# Shaping a minibinder against 3-hydroxyisobutyrate dehydrogenase

The target is 3-hydroxyisobutyrate dehydrogenase from Zizania palustris.

Target sequence, possibly one domain of the protein: MMLDAPMSGGVPAAEAGKLTFMVAKICNNMAMAISMLGVSEAFTLGQHLGIKHSVLTDIFNCSSARCWSSNTYNPVPGVMLGVPSSRNYDGGFTSKLMAKDLGLAMASASGVGFKCLIGSQALEIYRKLCDDGCELKDYSCAFRHYYASKDEK

Starting binder: SERERIYEEASEGAGDVQELEMLIDATEDPEERAELRRQYNERFEETADVMMDAINNGEVTMAEFLSQ

A model of the two together, with the target as the first chain:
């Protein structure tokens, strides 16, 4: 410690690490929002082309598209046990929180002159999801709201 | 100062979020896990609101949060 216990404005170094953690989570959650939307849209395309979501999940998880959104937190009801999509999207990371995270990400990007092309679209998508009554549902509910067929809702 | 108060409040919230995440990861009972998730979501929202308000009011940028 060069000066005193406070490094900048009276906060100990351990507390500075906590803020870094929060910012890293905001970046992580932007990537996860984009990934979840991408997986949802790709599954929907495949379904329209005649491939079941369970089959698409198996293929993704053996292919280069494998990611947390496909192999651990799958958005399709009934495909994966133990995730919010198979319990009515209850009990997860809410769409309201995802919209707040994306808002923070966009505000931060604006402050440093960085334009998030995909992140800004994801923000609009999650804000509308909240406006449409899904704010307390897990953020993977974007699949059901935007992409699922009428028979899958 | 106001900046110091904002920084301390955001830091406390971020720490609480981190601890709740660790507790959720360590908890298998579905009812306990659900309650911890609710607490996590609430604390996360409070912390994000503090940070967003400070950014919107011009008090702090995200980069300044990291440099504090």
């Amino acid at each position: 410690m060069m000066l005193d216990a406070p490094m900048s404005g009276g906060v100990p170094a351990a507390e500075a690490g906590k803020l870094t953690f929060m910012v890293a989570k905001i970046c992580n959650n932007m990537a996860m929002a984009i990934s979840m939307l991408g997986v949802s849209e790709a599954f929907t395309l495949g379904q329209h082309l005649g491939i079941k979501h369970s089959v698409l999940t198996d293929i993704f998880n053996c292919s280069s598209a494998r990611c947390w959104s496909s192999n651990t937190y799958n958005p399709v009801p009934g495909v994966m046990l133990g995730v919010p999509s198979s319990r009515n999207y209850d009990g997860g990371f809410t769409s309201k929180l995802m919209a707040k995270d994306l808002g923070l990400a966009m505000a931060s990007a604006s402050g440093v002159g960085f334009k998030c092309l995909i992140g800004s679209q994801a923000l609009e998508i999650y804000r509308k999801l909240c406006d449409d009554g899904c704010e307390l549902k897990d953020y993977s509910c974007a699949f059901r709201h935007y992409y699922a067929s009428k028979d899958e809702k | 100062s106001e900046r110091e108060r904002i920084y301390e409040e955001a830091s406390e919230g971020a720490g609480d979020v981190q601890e709740l995440e660790m507790l959720i990861d360590a908890t298998e009972d579905p009812e306990e896990r659900a309650e911890l998730r609710r607490q996590y979501n609430e604390r996360f929202e409070e912390t994000a609101d503090v940070m967003m308000d400070a950014i919107n009011n011009g008090e702090v940028t995200m980069a300044e949060f990291l440099s504090q």

Nothing here is measured experimentally: all structures and binding effects are computational predictions.

## Helix 2 and the target's glycine loop

In silico, the first round's substitution, Arg37Gln, should raise affinity for the target. Arg37, on the binder's second helix, only grazes the target's loop residues Gly91 and Gly92. Gln37 brushes those and Phe93 too. A shorter, neutral side chain may sit more easily here, though such light contacts explain little. This variant becomes the template, the design on which new substitutions are made.

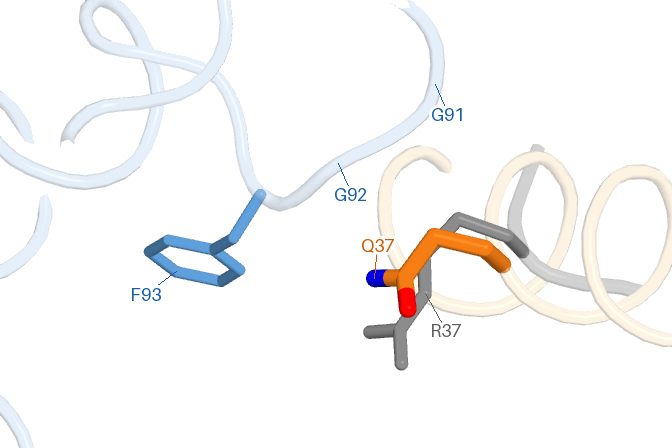
Arg37Gln beside target Gly91, Gly92 and Phe93, with the old side chain in gray, the new one in orange and target residues in blue. In every panel, a dashed line is a polar contact in that particular model; a bond that most other predictions lack is treated as absent in the text.

Round two pairs Ala10Leu with Asn41Glu, and if I had to sum up the prediction, it'd be much worse. The variant has no reliable docked position. In the template, Ala10 on helix 1 skims target Leu19, while Asn41 hydrogen-bonds to the backbone of target Gly92 and rests against Leu97. Glutamate cannot donate a hydrogen bond as asparagine can, and leucine may crowd position 10, so either could be responsible.

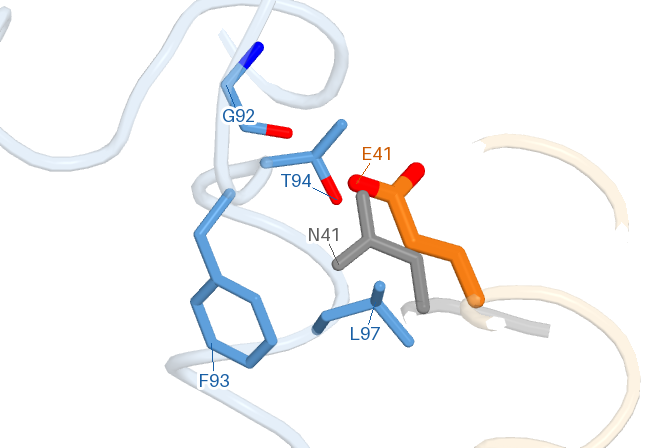
Asn41Glu with target Gly92, Phe93, Thr94 and Leu97.

## The target's lysines and the helix around Leu104

The Glu21Arg and Glu45Leu variant of round three is expected to bind the target far more weakly. Binder Glu21 normally forms a salt bridge with target Lys25, and Glu45 does so with Lys96 and Lys100. Arginine brings like charges together and leucine offers no charge at all, which may be why no convincing complex emerges.

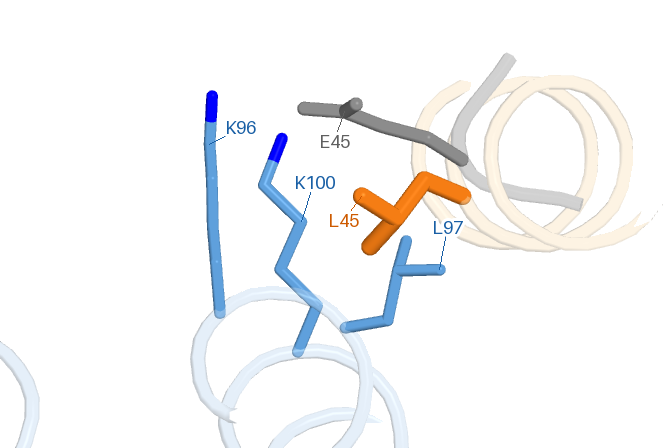
Glu45Leu, laid onto the earlier design's pose, with target Lys96, Leu97 and Lys100.

Round four sets Met52His against the template, and its predicted binding is far inferior. Binder Met52 lies across Gly103, Leu104 and Ala107 on a target helix. That nonpolar patch plausibly suits a flexible, greasy chain better than a rigid, polar ring, and with histidine the binder's placement becomes uncertain.

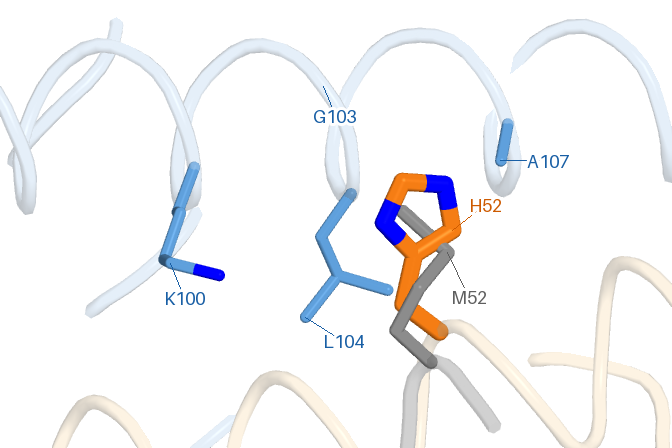
Met52His with target Lys100, Gly103, Leu104 and Ala107.

In round five the binder is changed by Gln37Phe and Met52His together. What follows for modelled binding is severe impairment, again without a dependable pose. Histidine at 52 does this by itself, so we learn only that replacing Gln37's light loop contacts with an aromatic ring does not rescue it.

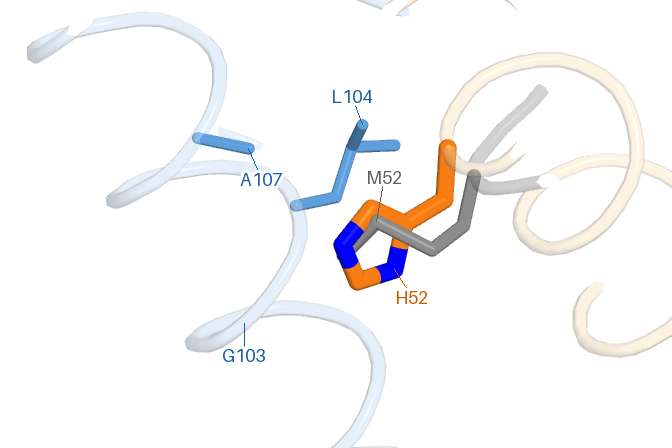
Met52His next to target Gly103, Leu104 and Ala107.

## The middle of helix 2

In silico, round six's Phe44Lys should leave affinity about where it is. Binder Phe44 sits against target Met22, Phe93 and Asp101. Lysine keeps Met22, trades Phe93 for Leu97 and forms a salt bridge with Asp101. Next door, binder Glu45 leans closer to Lys96 but loses its bridge to Lys100. Gains and losses seem to cancel, and the template keeps Phe44.

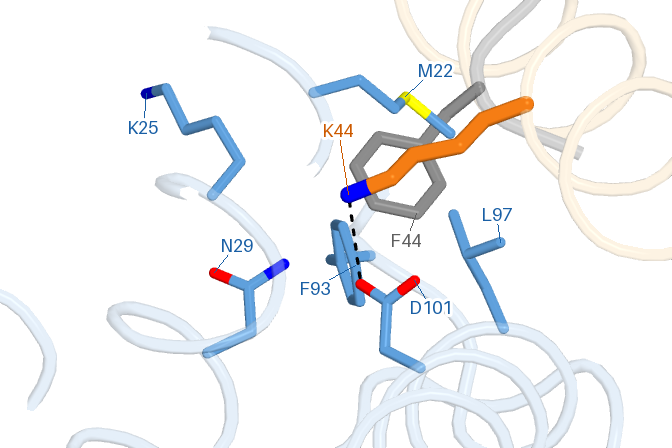
Phe44Lys among target Met22, Lys25, Asn29, Phe93, Leu97 and Asp101.

## Helix 1 and the target's Lys18 to Met22 stretch

Round seven tries Gly15Asn, and if I had to sum up the prediction briefly, it'd be far worse. Binder Gly15 hardly meets target Lys18, whereas asparagine presses against it. Meanwhile, binder Ala14 loses touch with target Met22. A side chain at 15 may wedge the helices apart, so an added contact need not be a gain.

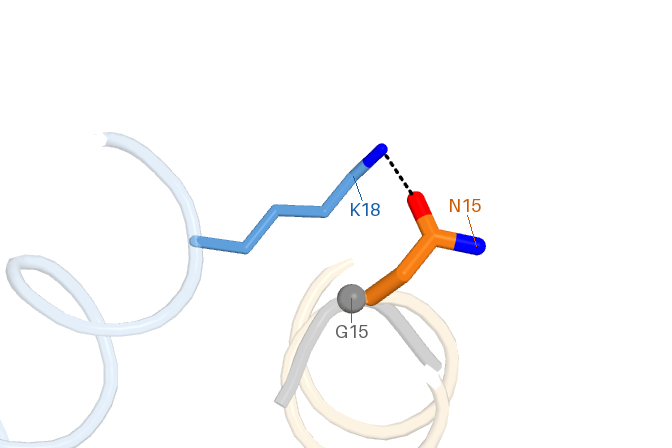
Gly15Asn beside target Lys18.

Round eight's variant, Ala10Gly with Glu45Met, is predicted to bind less well. Gly10 skims target Leu19 just as alanine does. Met45 lies along target Lys96, Leu97 and Lys100 but cannot form salt bridges, and binder Phe44 shifts from Phe93 to Leu97. The lost charge is a reasonable suspect, although glycine also tends to destabilize helices.

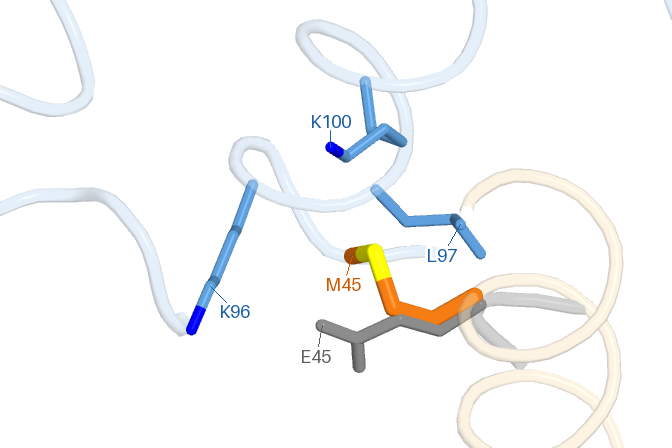
Met45 replacing Glu45 near target Lys96, Leu97 and Lys100.

When round nine's Ala14Leu and Gln18Asp are compared with the template, computed binding is far poorer and no trustworthy pose remains. Binder Ala14 nestles against target Lys18 and Met22, where leucine may be too bulky. Binder Gln18 rests on target Phe21, an unappealing neighbor for a short, charged aspartate. The two effects cannot be separated.

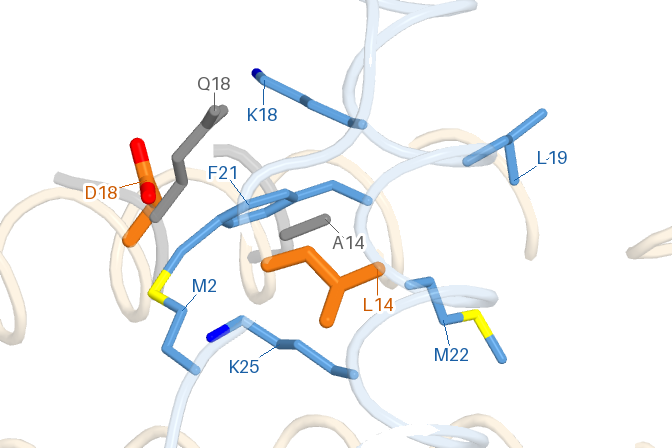
Ala14Leu and Gln18Asp with target Met2, Lys18, Leu19, Phe21, Met22 and Lys25.

Round ten changes the binder by Ser11Asn and Gln18Met, and the predicted result is enhanced binding. Ser11 contacts only target Leu19, while asparagine reaches Lys18 too. Met18 keeps glutamine's contact with target Phe21 and adds Ala13, and binder Ala14 now meets Leu19 as well. Methionine is a natural partner for an aromatic ring, but the credit belongs to the pair. Both substitutions enter the template.

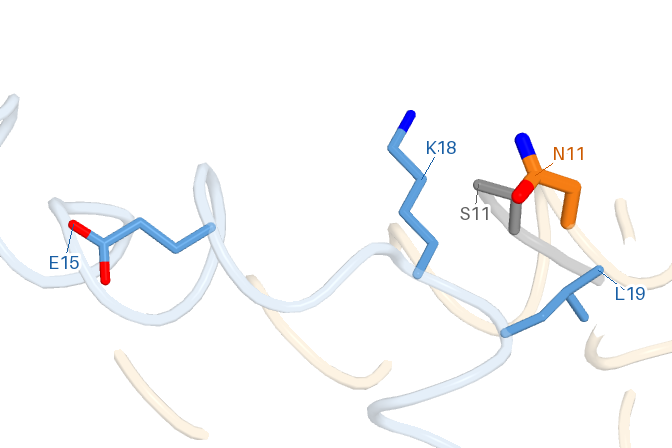
Ser11Asn with target Glu15, Lys18 and Leu19.

## Around target Leu19, Met22 and Leu97

In silico, round eleven's Tyr7Ile and Phe44Lys should raise affinity. Binder Tyr7 has no consistent target contact in this template, and isoleucine just reaches Leu19. Lys44 again exchanges Phe93 for Leu97, keeps Met22 and bridges to Asp101. Binder Tyr40 gains Leu97 and Met51 gains Met22. In exchange, Glu21 sits less snugly against target Lys25, and Glu45 loses Leu97 and its bridge to Lys100.

Phe44Lys is neutral alone in round six, so it is tempting to credit Ile7. The template has changed since then, however, and the gain could depend on the combination. Both are carried forward.

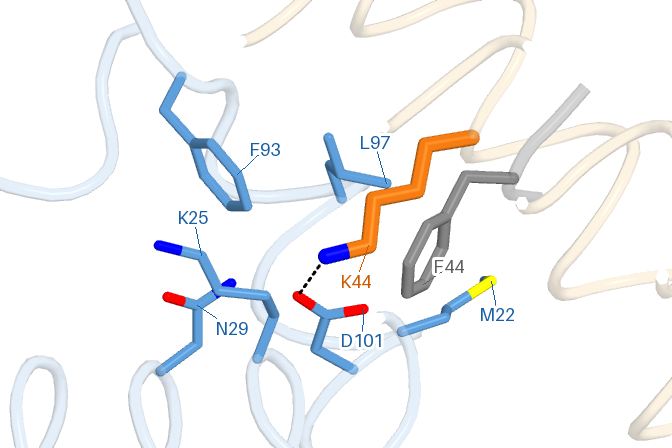
Phe44Lys surrounded by target Met22, Lys25, Asn29, Phe93, Leu97 and Asp101.

If I had to sum up the prediction for round twelve's Met51Leu in a word, it'd be worse. Binder Met51 spans target Leu19 and Met22. Leucine keeps Met22 but swaps Leu19 for Leu104. Both side chains are hydrophobic, so the difference probably lies in methionine's longer, unbranched shape.

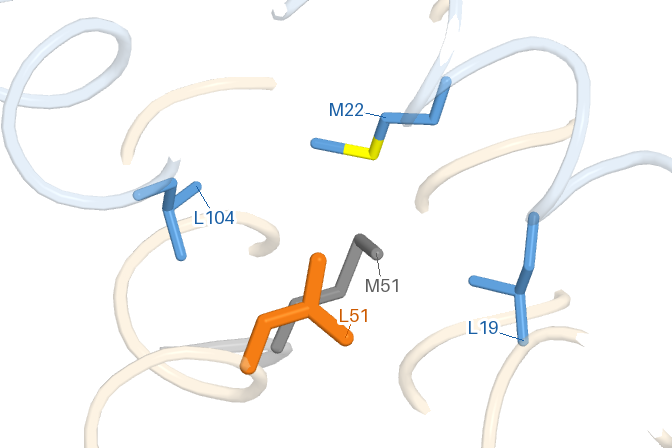
Met51Leu with target Leu19, Met22 and Leu104.

The Ile7Val and Glu45Gln variant of round thirteen is expected to bind much more weakly, and it finds no well-defined place on the target. Valine shortens a binder side chain that only just reaches target Leu19. Glutamine keeps the shape of Glu45, which lies along target Lys96 and Lys100, but gives up the charge that bridges to Lys96. Leucine, methionine and glutamine at 45 each accompany a predicted loss, which points to the charge, though none is tested alone.

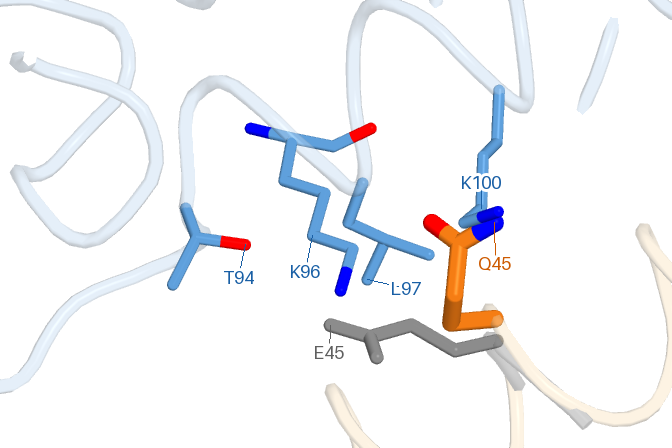
Glu45Gln, laid onto the earlier design's pose, with target Thr94, Lys96, Leu97 and Lys100.

Round fourteen sets Ala14His and Tyr40Phe against the template, and modelled binding is far inferior. Binder Ala14 touches target Lys18, Leu19 and Met22, but histidine retains only Met22. Phe40 keeps tyrosine's contact with target Phe93 and loses Leu97.

The changes spread. Binder Asn11 comes away from Lys18 and Leu19, Lys44 moves from Met22 to Phe93, and Ala48 and Met51 pick up Lys100 and Leu104, respectively. This looks like a bulky residue levering helix 1 away, though the missing tyrosine hydroxyl may contribute.

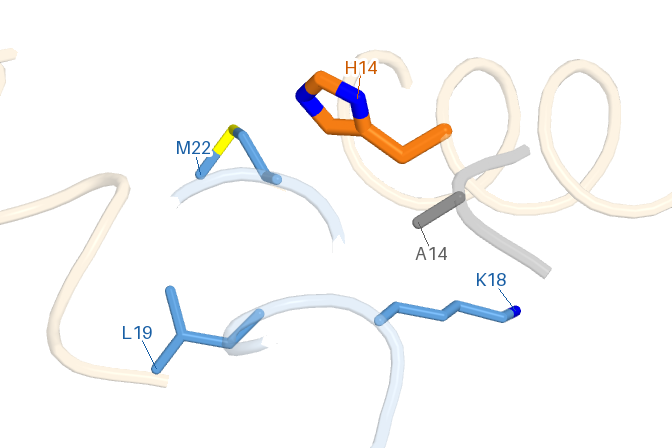
Ala14His with target Lys18, Leu19 and Met22.

## The loop around target Phe93

In round fifteen the binder is changed by Tyr40Leu and Ser67Met. What follows is a steep predicted drop in binding, with no credible docked arrangement. Binder Tyr40 lies against target Phe93 and Leu97, while Ser67 on helix 3 makes no lasting target contact. Losing the aromatic ring is the likelier cause, but the pairing leaves that unproven.

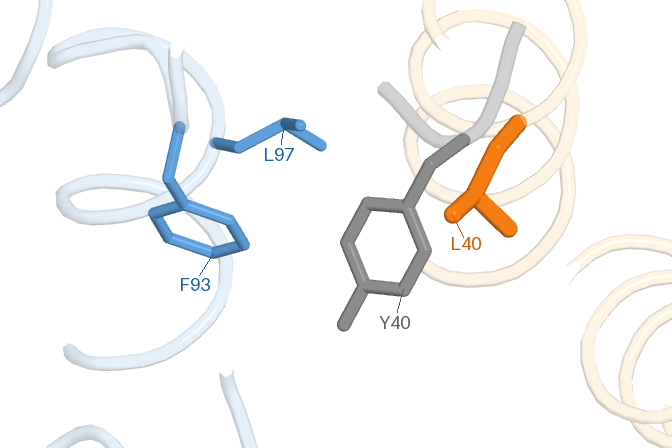
Tyr40Leu with target Phe93 and Leu97.

In silico, round sixteen's Gln37Lys should lower affinity sharply. Binder Gln37 now rests against target Gly92, and with lysine the complex can no longer be modelled with confidence. A long, positive side chain may be unwelcome beside this loop. Still, the starting design docks with arginine here, so charge alone does not explain the size of the drop.

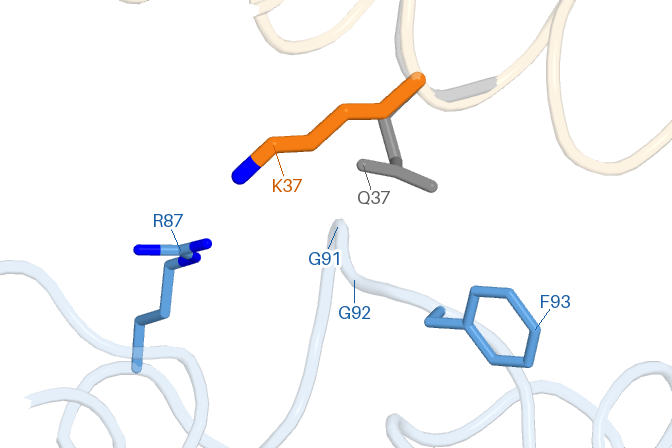
Gln37Lys, laid onto the earlier design's pose, with target Arg87, Gly91, Gly92 and Phe93.

## What this target wants

The best design is the template from round eleven, carrying Tyr7Ile, Ser11Asn, Gln18Met, Arg37Gln and Phe44Lys. Its interface is confidently modelled, and it is predicted to bind far better than the starting binder.

Final binder: SERERIIEEANEGAGDVMELEMLIDATEDPEERAELQRQYNERKEETADVMMDAINNGEVTMAEFLSQ

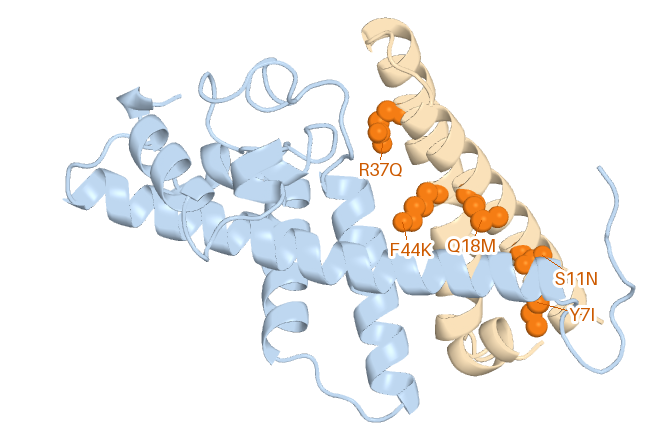
The final complex, with the target in pale blue, the binder in pale orange and side chains that differ from the start as orange spheres.

The predictions favor flexible hydrophobic side chains over the target's nonpolar patches: binder Met51 on Leu19 and Met22, and Met52 on Gly103, Leu104 and Ala107. Binder Thr47 against Met22, Met62 against Val23 and Ser108, and Leu66 against Thr20 and Val23 extend this surface, though they are never varied.

On helix 1, the predictions favor a close approach, with small residues at binder positions 14 and 15. Asn11 against target Lys18 and Leu19 and Met18 against Phe21 are favored as a pair, as is Ile7 with Lys44. At the target's loop, the preferred binder residues are neutral Gln37, Tyr40 against Phe93 and Leu97, and Asn41 bonded to the Gly92 backbone, though the last two are only replaced alongside other changes.

The modelled interface also matches charges: binder Glu21 with target Lys25, Glu45 with Lys96, and Asp49 with Lys100. Position 44 accepts either phenylalanine or a lysine that bridges to target Asp101.

Single substitutions argue against asparagine at binder position 15, lysine at 37, leucine at 51 and histidine at 52. With less certainty, the predictions also discourage bulk at 14 and removing the negative charges that face the target's lysines.